The binder covers a stretch of a PRC-barrel domain-containing protein from Nitrolancea hollandica Lb that takes in the helix near the start of the chain, a second short helix and the proline-rich loop that follows it. The binder itself is a 63-residue minibinder of two helices joined by a loop.

Target sequence: MTPPELLMMARIRAGMDVCDSEGVKIGTVEKIYTAADYGVPPPRFAPVVVEPYLRVDSDGKQLFIPFGAISDVTDDCVVLTVIRDRIGEQWWDQKPSFLKG

Starting binder sequence: NKRAERKKELRVVIKLLQELIDKNLKWAFEAFDDGDDKLFKKYMKKVKKYMDLRMKYVKEDAQ

Every structure and outcome here is a computed view of the interface, not a laboratory result. Each design is made from the current lead and compared with it, beginning with the starting binder.

At first look, W27K/Y43F is predicted to hurt binding badly. In the current lead, binder Trp27 lies against the target's Tyr38, Val40, Pro41, Pro42 and Val50, and binder Tyr43 rests on Val48. The mutant cannot be placed reliably on the target. Lysine offers this nonpolar loop a charge in place of a broad ring, which is a likely cause, although the loss of the Tyr43 hydroxyl may also contribute.

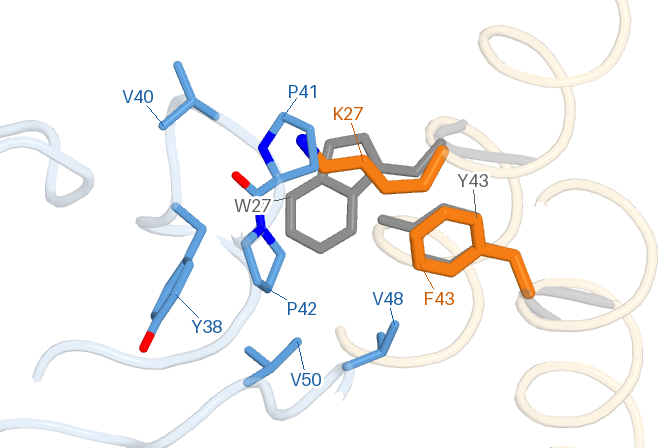
W27K/Y43F laid onto the earlier pose beside target Tyr38, Val40, Pro41, Pro42, Val48 and Val50, with old side chains gray, new ones orange and target residues blue. These views use one predicted model apiece and draw its polar contacts as dashes; the text counts only contacts that most of the models share.

K23V/Y57K sends predicted binding far below that of the current lead. Binder Lys23 lies along the target's Ala35 and Ala36 and hydrogen bonds to the backbone of Tyr38, while binder Tyr57 only grazes Pro3. No dependable binding geometry emerges for the mutant. Valine removes a positive charge near target Lys100, but it is short and cannot make the hydrogen bond. That may be the greater cost, though the mutations are not tested separately.

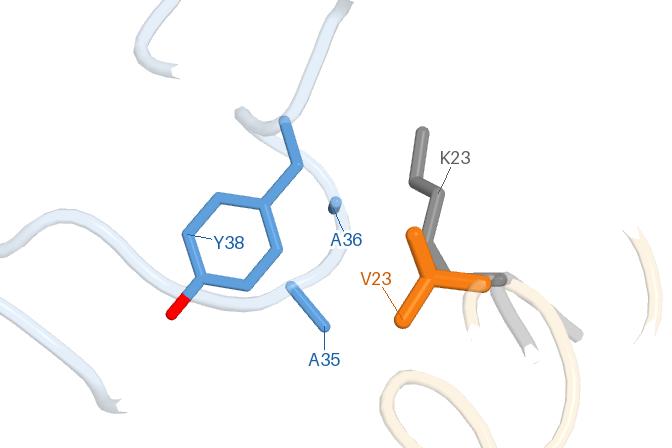
K23V near target Ala35, Ala36 and Tyr38.

For E9L, the computed outcome is a wash. Binder Glu9 only brushes the target's Leu7, Ala10 and Arg11, whereas leucine settles against Leu7 and Ala10. Nearby, binder Leu16 trades target Leu6 for Ala10. Leucine suits these nonpolar neighbors, but the closer contact brings no clear benefit, and the starting binder remains the lead.

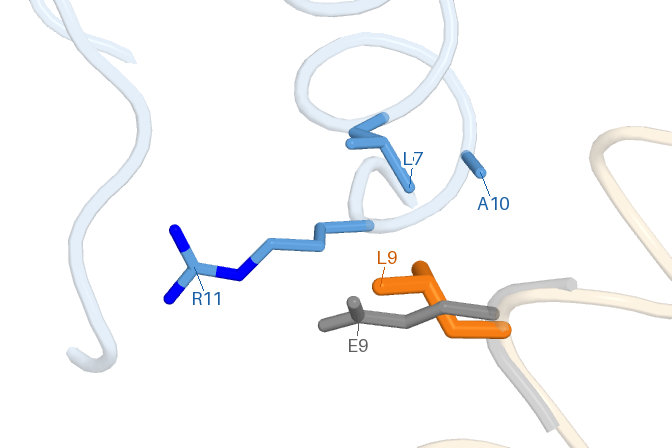
E9L beside target Leu7, Ala10 and Arg11.

Applied to the same binder, E9L/D61L is predicted to be beneficial. Leu9 now meets the target's Arg11 as well as Leu7 and Ala10. Binder Leu16 again shifts from Leu6 to Ala10, and binder Asp34 loses its salt bridge to target Arg44. Since E9L alone is neutral, D61L appears to matter, either by itself or in combination. Yet position 61 makes no lasting contact with the target as aspartate or leucine, so the contacts do not explain its role. Both mutations are carried forward.

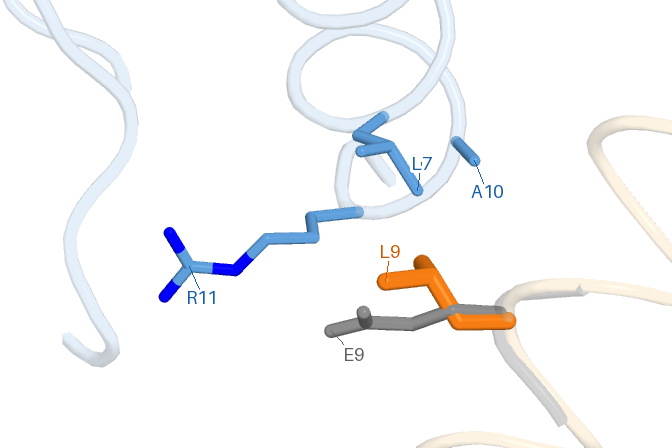
E9L with target Leu7, Ala10 and Arg11.

With E19D/L20M, the binder is expected to hold the target less tightly. Binder Glu19 hydrogen bonds to the target's Thr34 and touches Ala36. Aspartate, one methylene shorter, keeps only the Ala36 contact. Methionine at binder position 20 keeps the leucine's contact with Ala35 but loses Val50. Both substitutions are conservative, yet each gives up an interaction, and either could account for the decline.

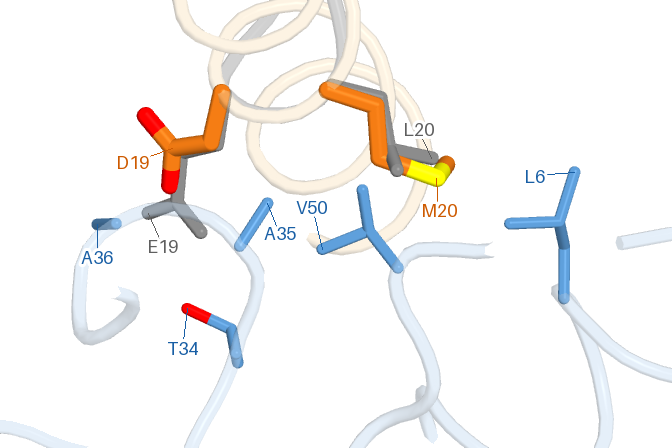
E19D/L20M among target Leu6, Thr34, Ala35, Ala36 and Val50.

The binder with L17Y underperforms the current lead in the prediction. Tyrosine touches target Leu6, just as leucine does. Around it, binder Leu16 regains Leu6 and binder Leu20 reaches Met1, while binder Leu9 loses Arg11. These exchanges do not clearly explain the loss. The larger ring may disturb the fit against the start of the target chain.

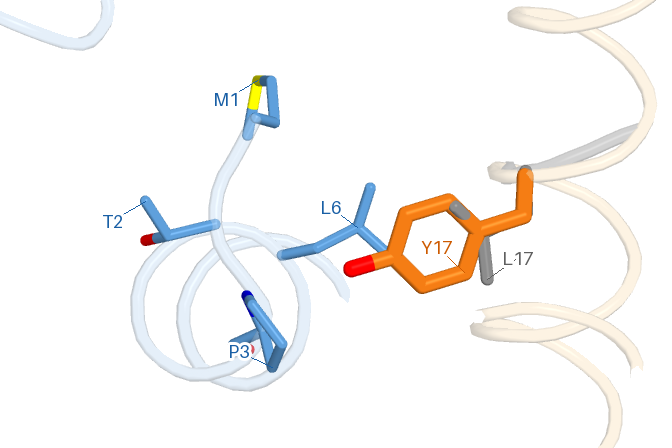
L17Y near target Met1, Thr2, Pro3 and Leu6.

L16D/E19I seems, by computation, to hurt binding severely. In the current lead, binder Leu16 sits against the target's Met9, Ala10 and Thr34, spanning its two helices, with Glu19 bonded to Thr34 alongside. The mutant finds no trustworthy position on the target. Aspartate would bring a charge into a largely nonpolar site, and isoleucine has no side-chain group that can hydrogen bond, so both are plausible causes.

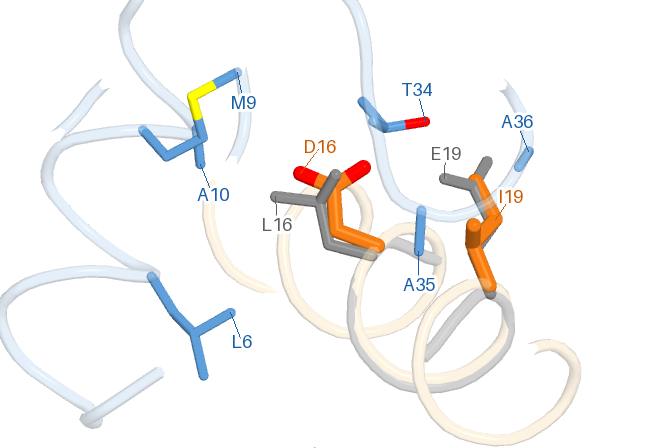
L16D/E19I laid onto the earlier pose, with target Leu6, Met9, Ala10, Thr34, Ala35 and Ala36.

V12E puts modelled binding far below that of the current lead. Binder Val12 rests on target Ala10, and with glutamate in its place the arrangement of the complex becomes uncertain. Because this is a single mutation, the effect belongs to position 12. A carboxylate pressed against alanine would give up water without gaining a polar partner, which suggests that this modest contact needs to stay nonpolar.

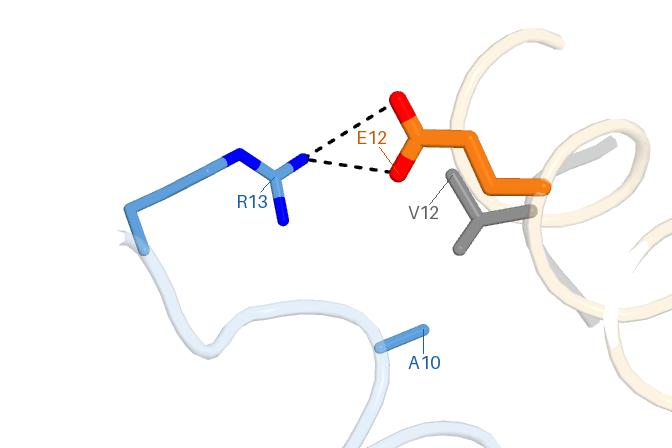
V12E near target Ala10 and Arg13.

Against the current lead, the predicted outcome for V13A/E19G is a large loss. Binder Val13 touches the target's Leu6 and Leu7, but alanine reaches only Leu6. Glycine at binder position 19 gives up the Thr34 hydrogen bond and the Ala36 contact, and merely skims Ala35. Binder Tyr57 picks up target Leu7, evidently without making up the difference. Both mutations thin the interface, and glycine also tends to destabilize a helix.

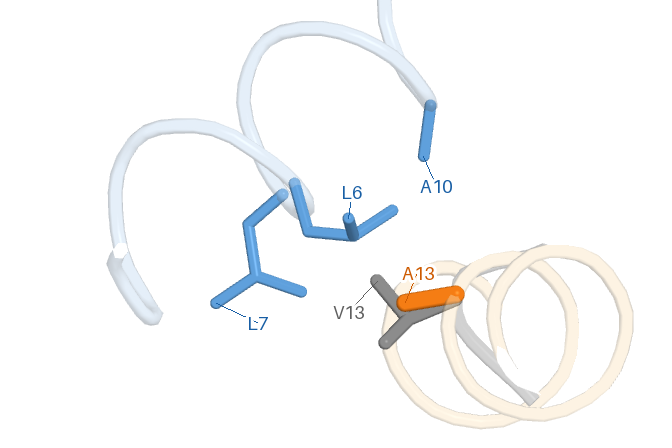
V13A beside target Leu6, Leu7 and Ala10.

L20K/W27L is predicted to be highly detrimental to binding. Binder Leu20 lies on the target's Ala35 and Val50, and Trp27 covers the adjoining loop from Tyr38 to Pro42, along with Val50. With both replaced, no convincing complex is obtained. Lysine brings a charge to a nonpolar patch, and leucine, though hydrophobic, covers much less surface than tryptophan. Both designs that replace Trp27 fare poorly, but each carries a second mutation.

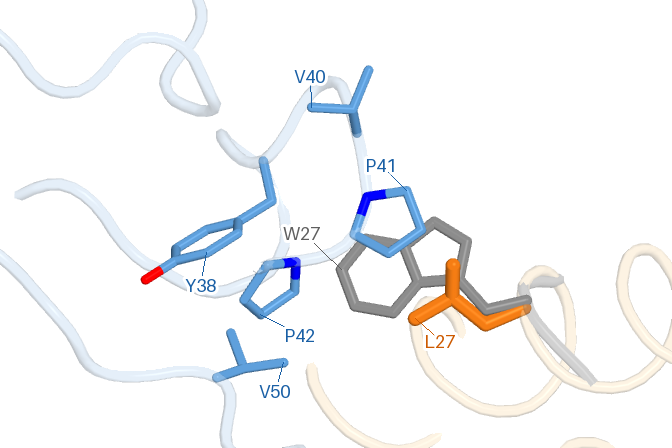
W27L laid onto the earlier pose, with target Tyr38, Val40, Pro41, Pro42 and Val50.

With K42E, the prediction is that the binder holds the target more tightly. Binder Lys42 has no consistent target contact in the current lead, whereas glutamate lies against Pro47, and binder Trp27 adds a contact with Val48. No new salt bridge appears. The charge reversal may instead ease repulsion along the binder's lysine-rich second helix and let it sit better against the target loop. K42E joins the lead.

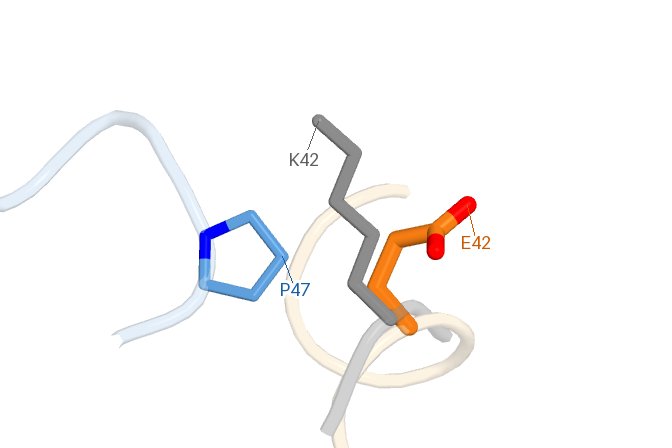
K42E beside target Pro47.

The binder with E19M/L39K falls far short of the current lead in predicted binding, and its placement is unresolved. Methionine is long enough to stand in for binder Glu19 but is a poor hydrogen-bond partner for target Thr34. Binder Leu39, which in this lead rests on the target's Ala46 and Pro47, becomes a charged residue facing nonpolar ones. The damage cannot be assigned to either mutation alone.

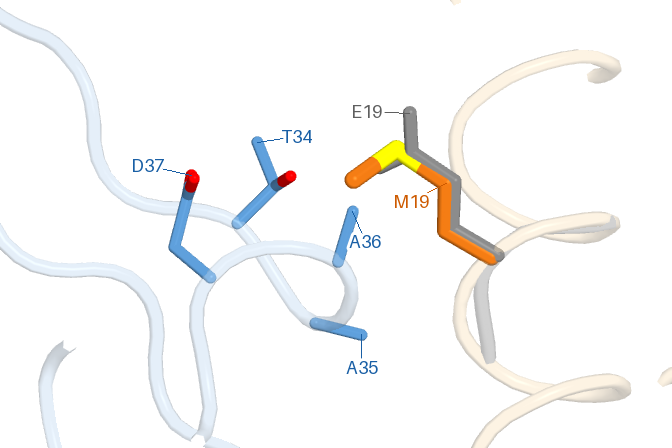
E19M laid onto the earlier pose, with target Thr34, Ala35, Ala36 and Asp37.

E19D/Y43I also appears in the model to hurt binding greatly, leaving no well-defined complex. In the current lead, binder Tyr43 lies against target Pro47 and hydrogen bonds to the backbone of Val48. Isoleucine has neither its ring nor its hydroxyl. Aspartate at binder position 19 has already been seen to lose the bond to Thr34, so this pair probably weakens the hold of both binder helices at once.

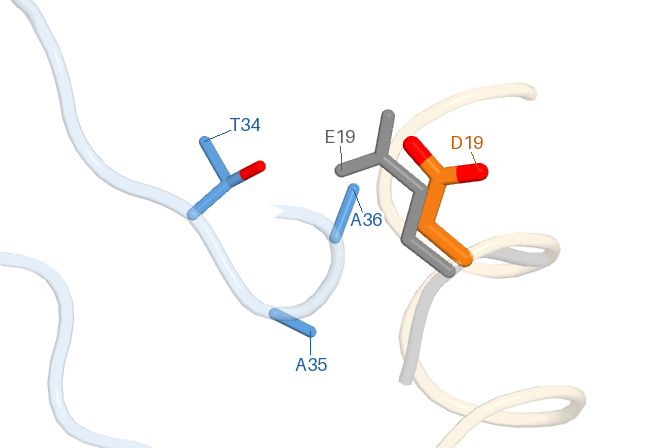
E19D near target Thr34, Ala35 and Ala36.

K8R/D36W raises predicted binding above that of the current lead. Binder Lys8 has no stable target contact, but arginine lies against the target's Arg13 despite their like charges, as the flat ends of arginine side chains sometimes can. In the binder's loop, Asp36 only grazes target Arg44, whereas tryptophan lies against both Arg44 and Phe45. Binder Asp34 recovers its salt bridge to Arg44, and Leu16 moves from Ala10 back to Leu6. Either mutation could supply the gain, and both are carried forward.

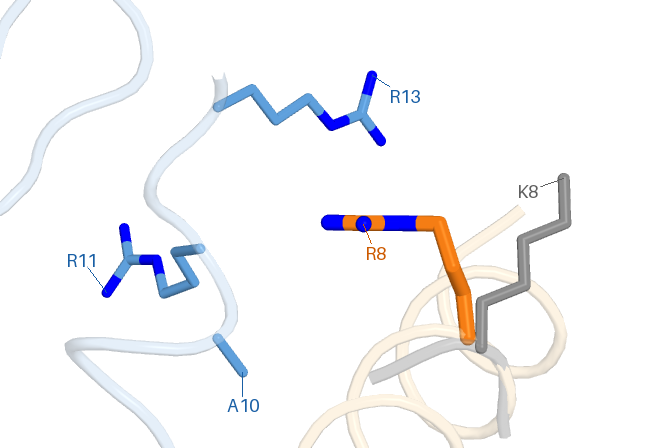
K8R with target Ala10, Arg11 and Arg13.

The computed outcome for W36Y is essentially a tie with the current lead. Tyrosine fails to keep the tryptophan's contacts with target Arg44 and Phe45, so those contacts seem dispensable. The preceding gain may owe more to Arg8, or to the removal of Asp36, than to the tryptophan ring. The lead keeps Trp36.

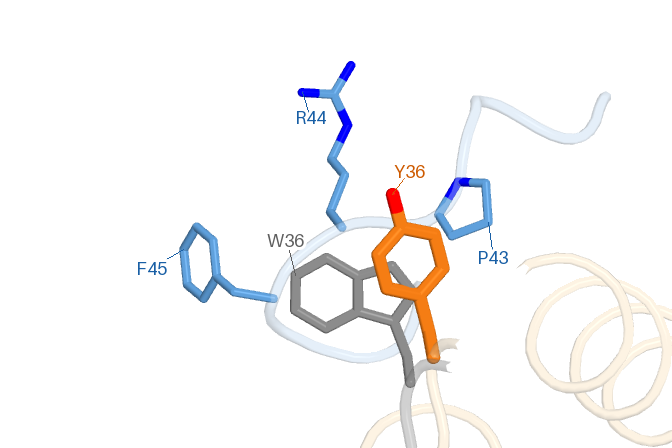
W36Y near target Pro43, Arg44 and Phe45.

Applied to this binder, V12W is predicted to be strongly detrimental. Tryptophan keeps the valine's contact with target Ala10 and adds Met9. However, binder Leu16 loses Leu6 and Met9, and binder Tyr50 loses its hydrogen bond to the backbone of Met1. The bulky ring seems to wedge its neighbors away from the target. Taken with V12E, this suggests that position 12 needs a side chain that is both small and nonpolar.

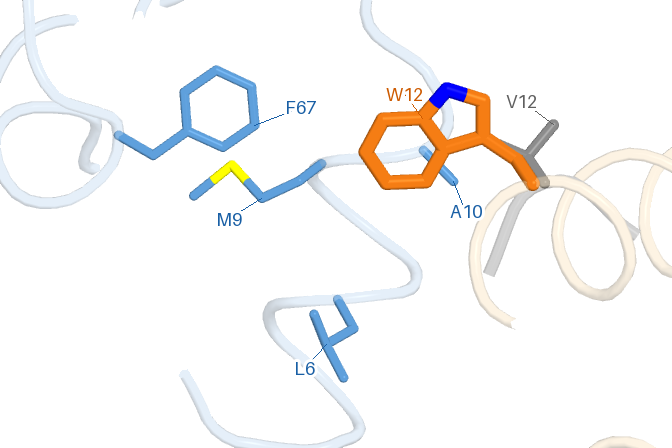
V12W among target Leu6, Met9, Ala10 and Phe67.

The best design overall carries K8R/E9L/D36W/K42E/D61L. It is predicted to bind far better than the starting binder, and its interface is modelled with confidence.

Final binder sequence: NKRAERKRLLRVVIKLLQELIDKNLKWAFEAFDDGWDKLFKEYMKKVKKYMDLRMKYVKELAQ

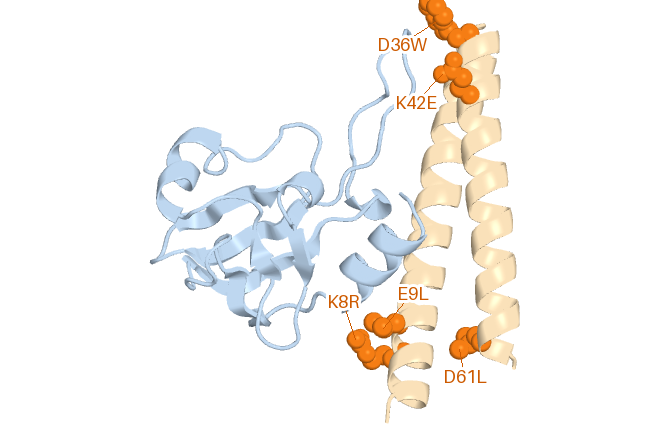
The whole final complex, with the target pale blue, the binder pale orange and the side chains that differ from the start shown as orange spheres.

For this target, the predictions favor a mostly nonpolar binding face secured by well-placed hydrogen bonds. Binder Val12, Val13, Leu16 and Leu17 cover the target's Leu6, Leu7, Met9 and Ala10, where compact aliphatic side chains suit best. Binder Leu20 and the broad ring of Trp27 cover Ala35, Val50 and the proline-rich loop, with Leu39 and Tyr43 against Pro47. The polar residues worth keeping are binder Glu19, long enough to reach Thr34, and Lys23 and Tyr43, which bond to the target backbone. Support is firmest for positions 12 and 17, since the others change only in pairs.

The predicted gains come from the margins: glutamate at binder position 42, and the pairs Leu9 with Leu61 and Arg8 with Trp36, where tyrosine serves about as well at 36. The changes to avoid are charges on the nonpolar face, bulky rings at positions 12 and 17, and substitutions that shorten or remove the hydrogen-bonding side chains.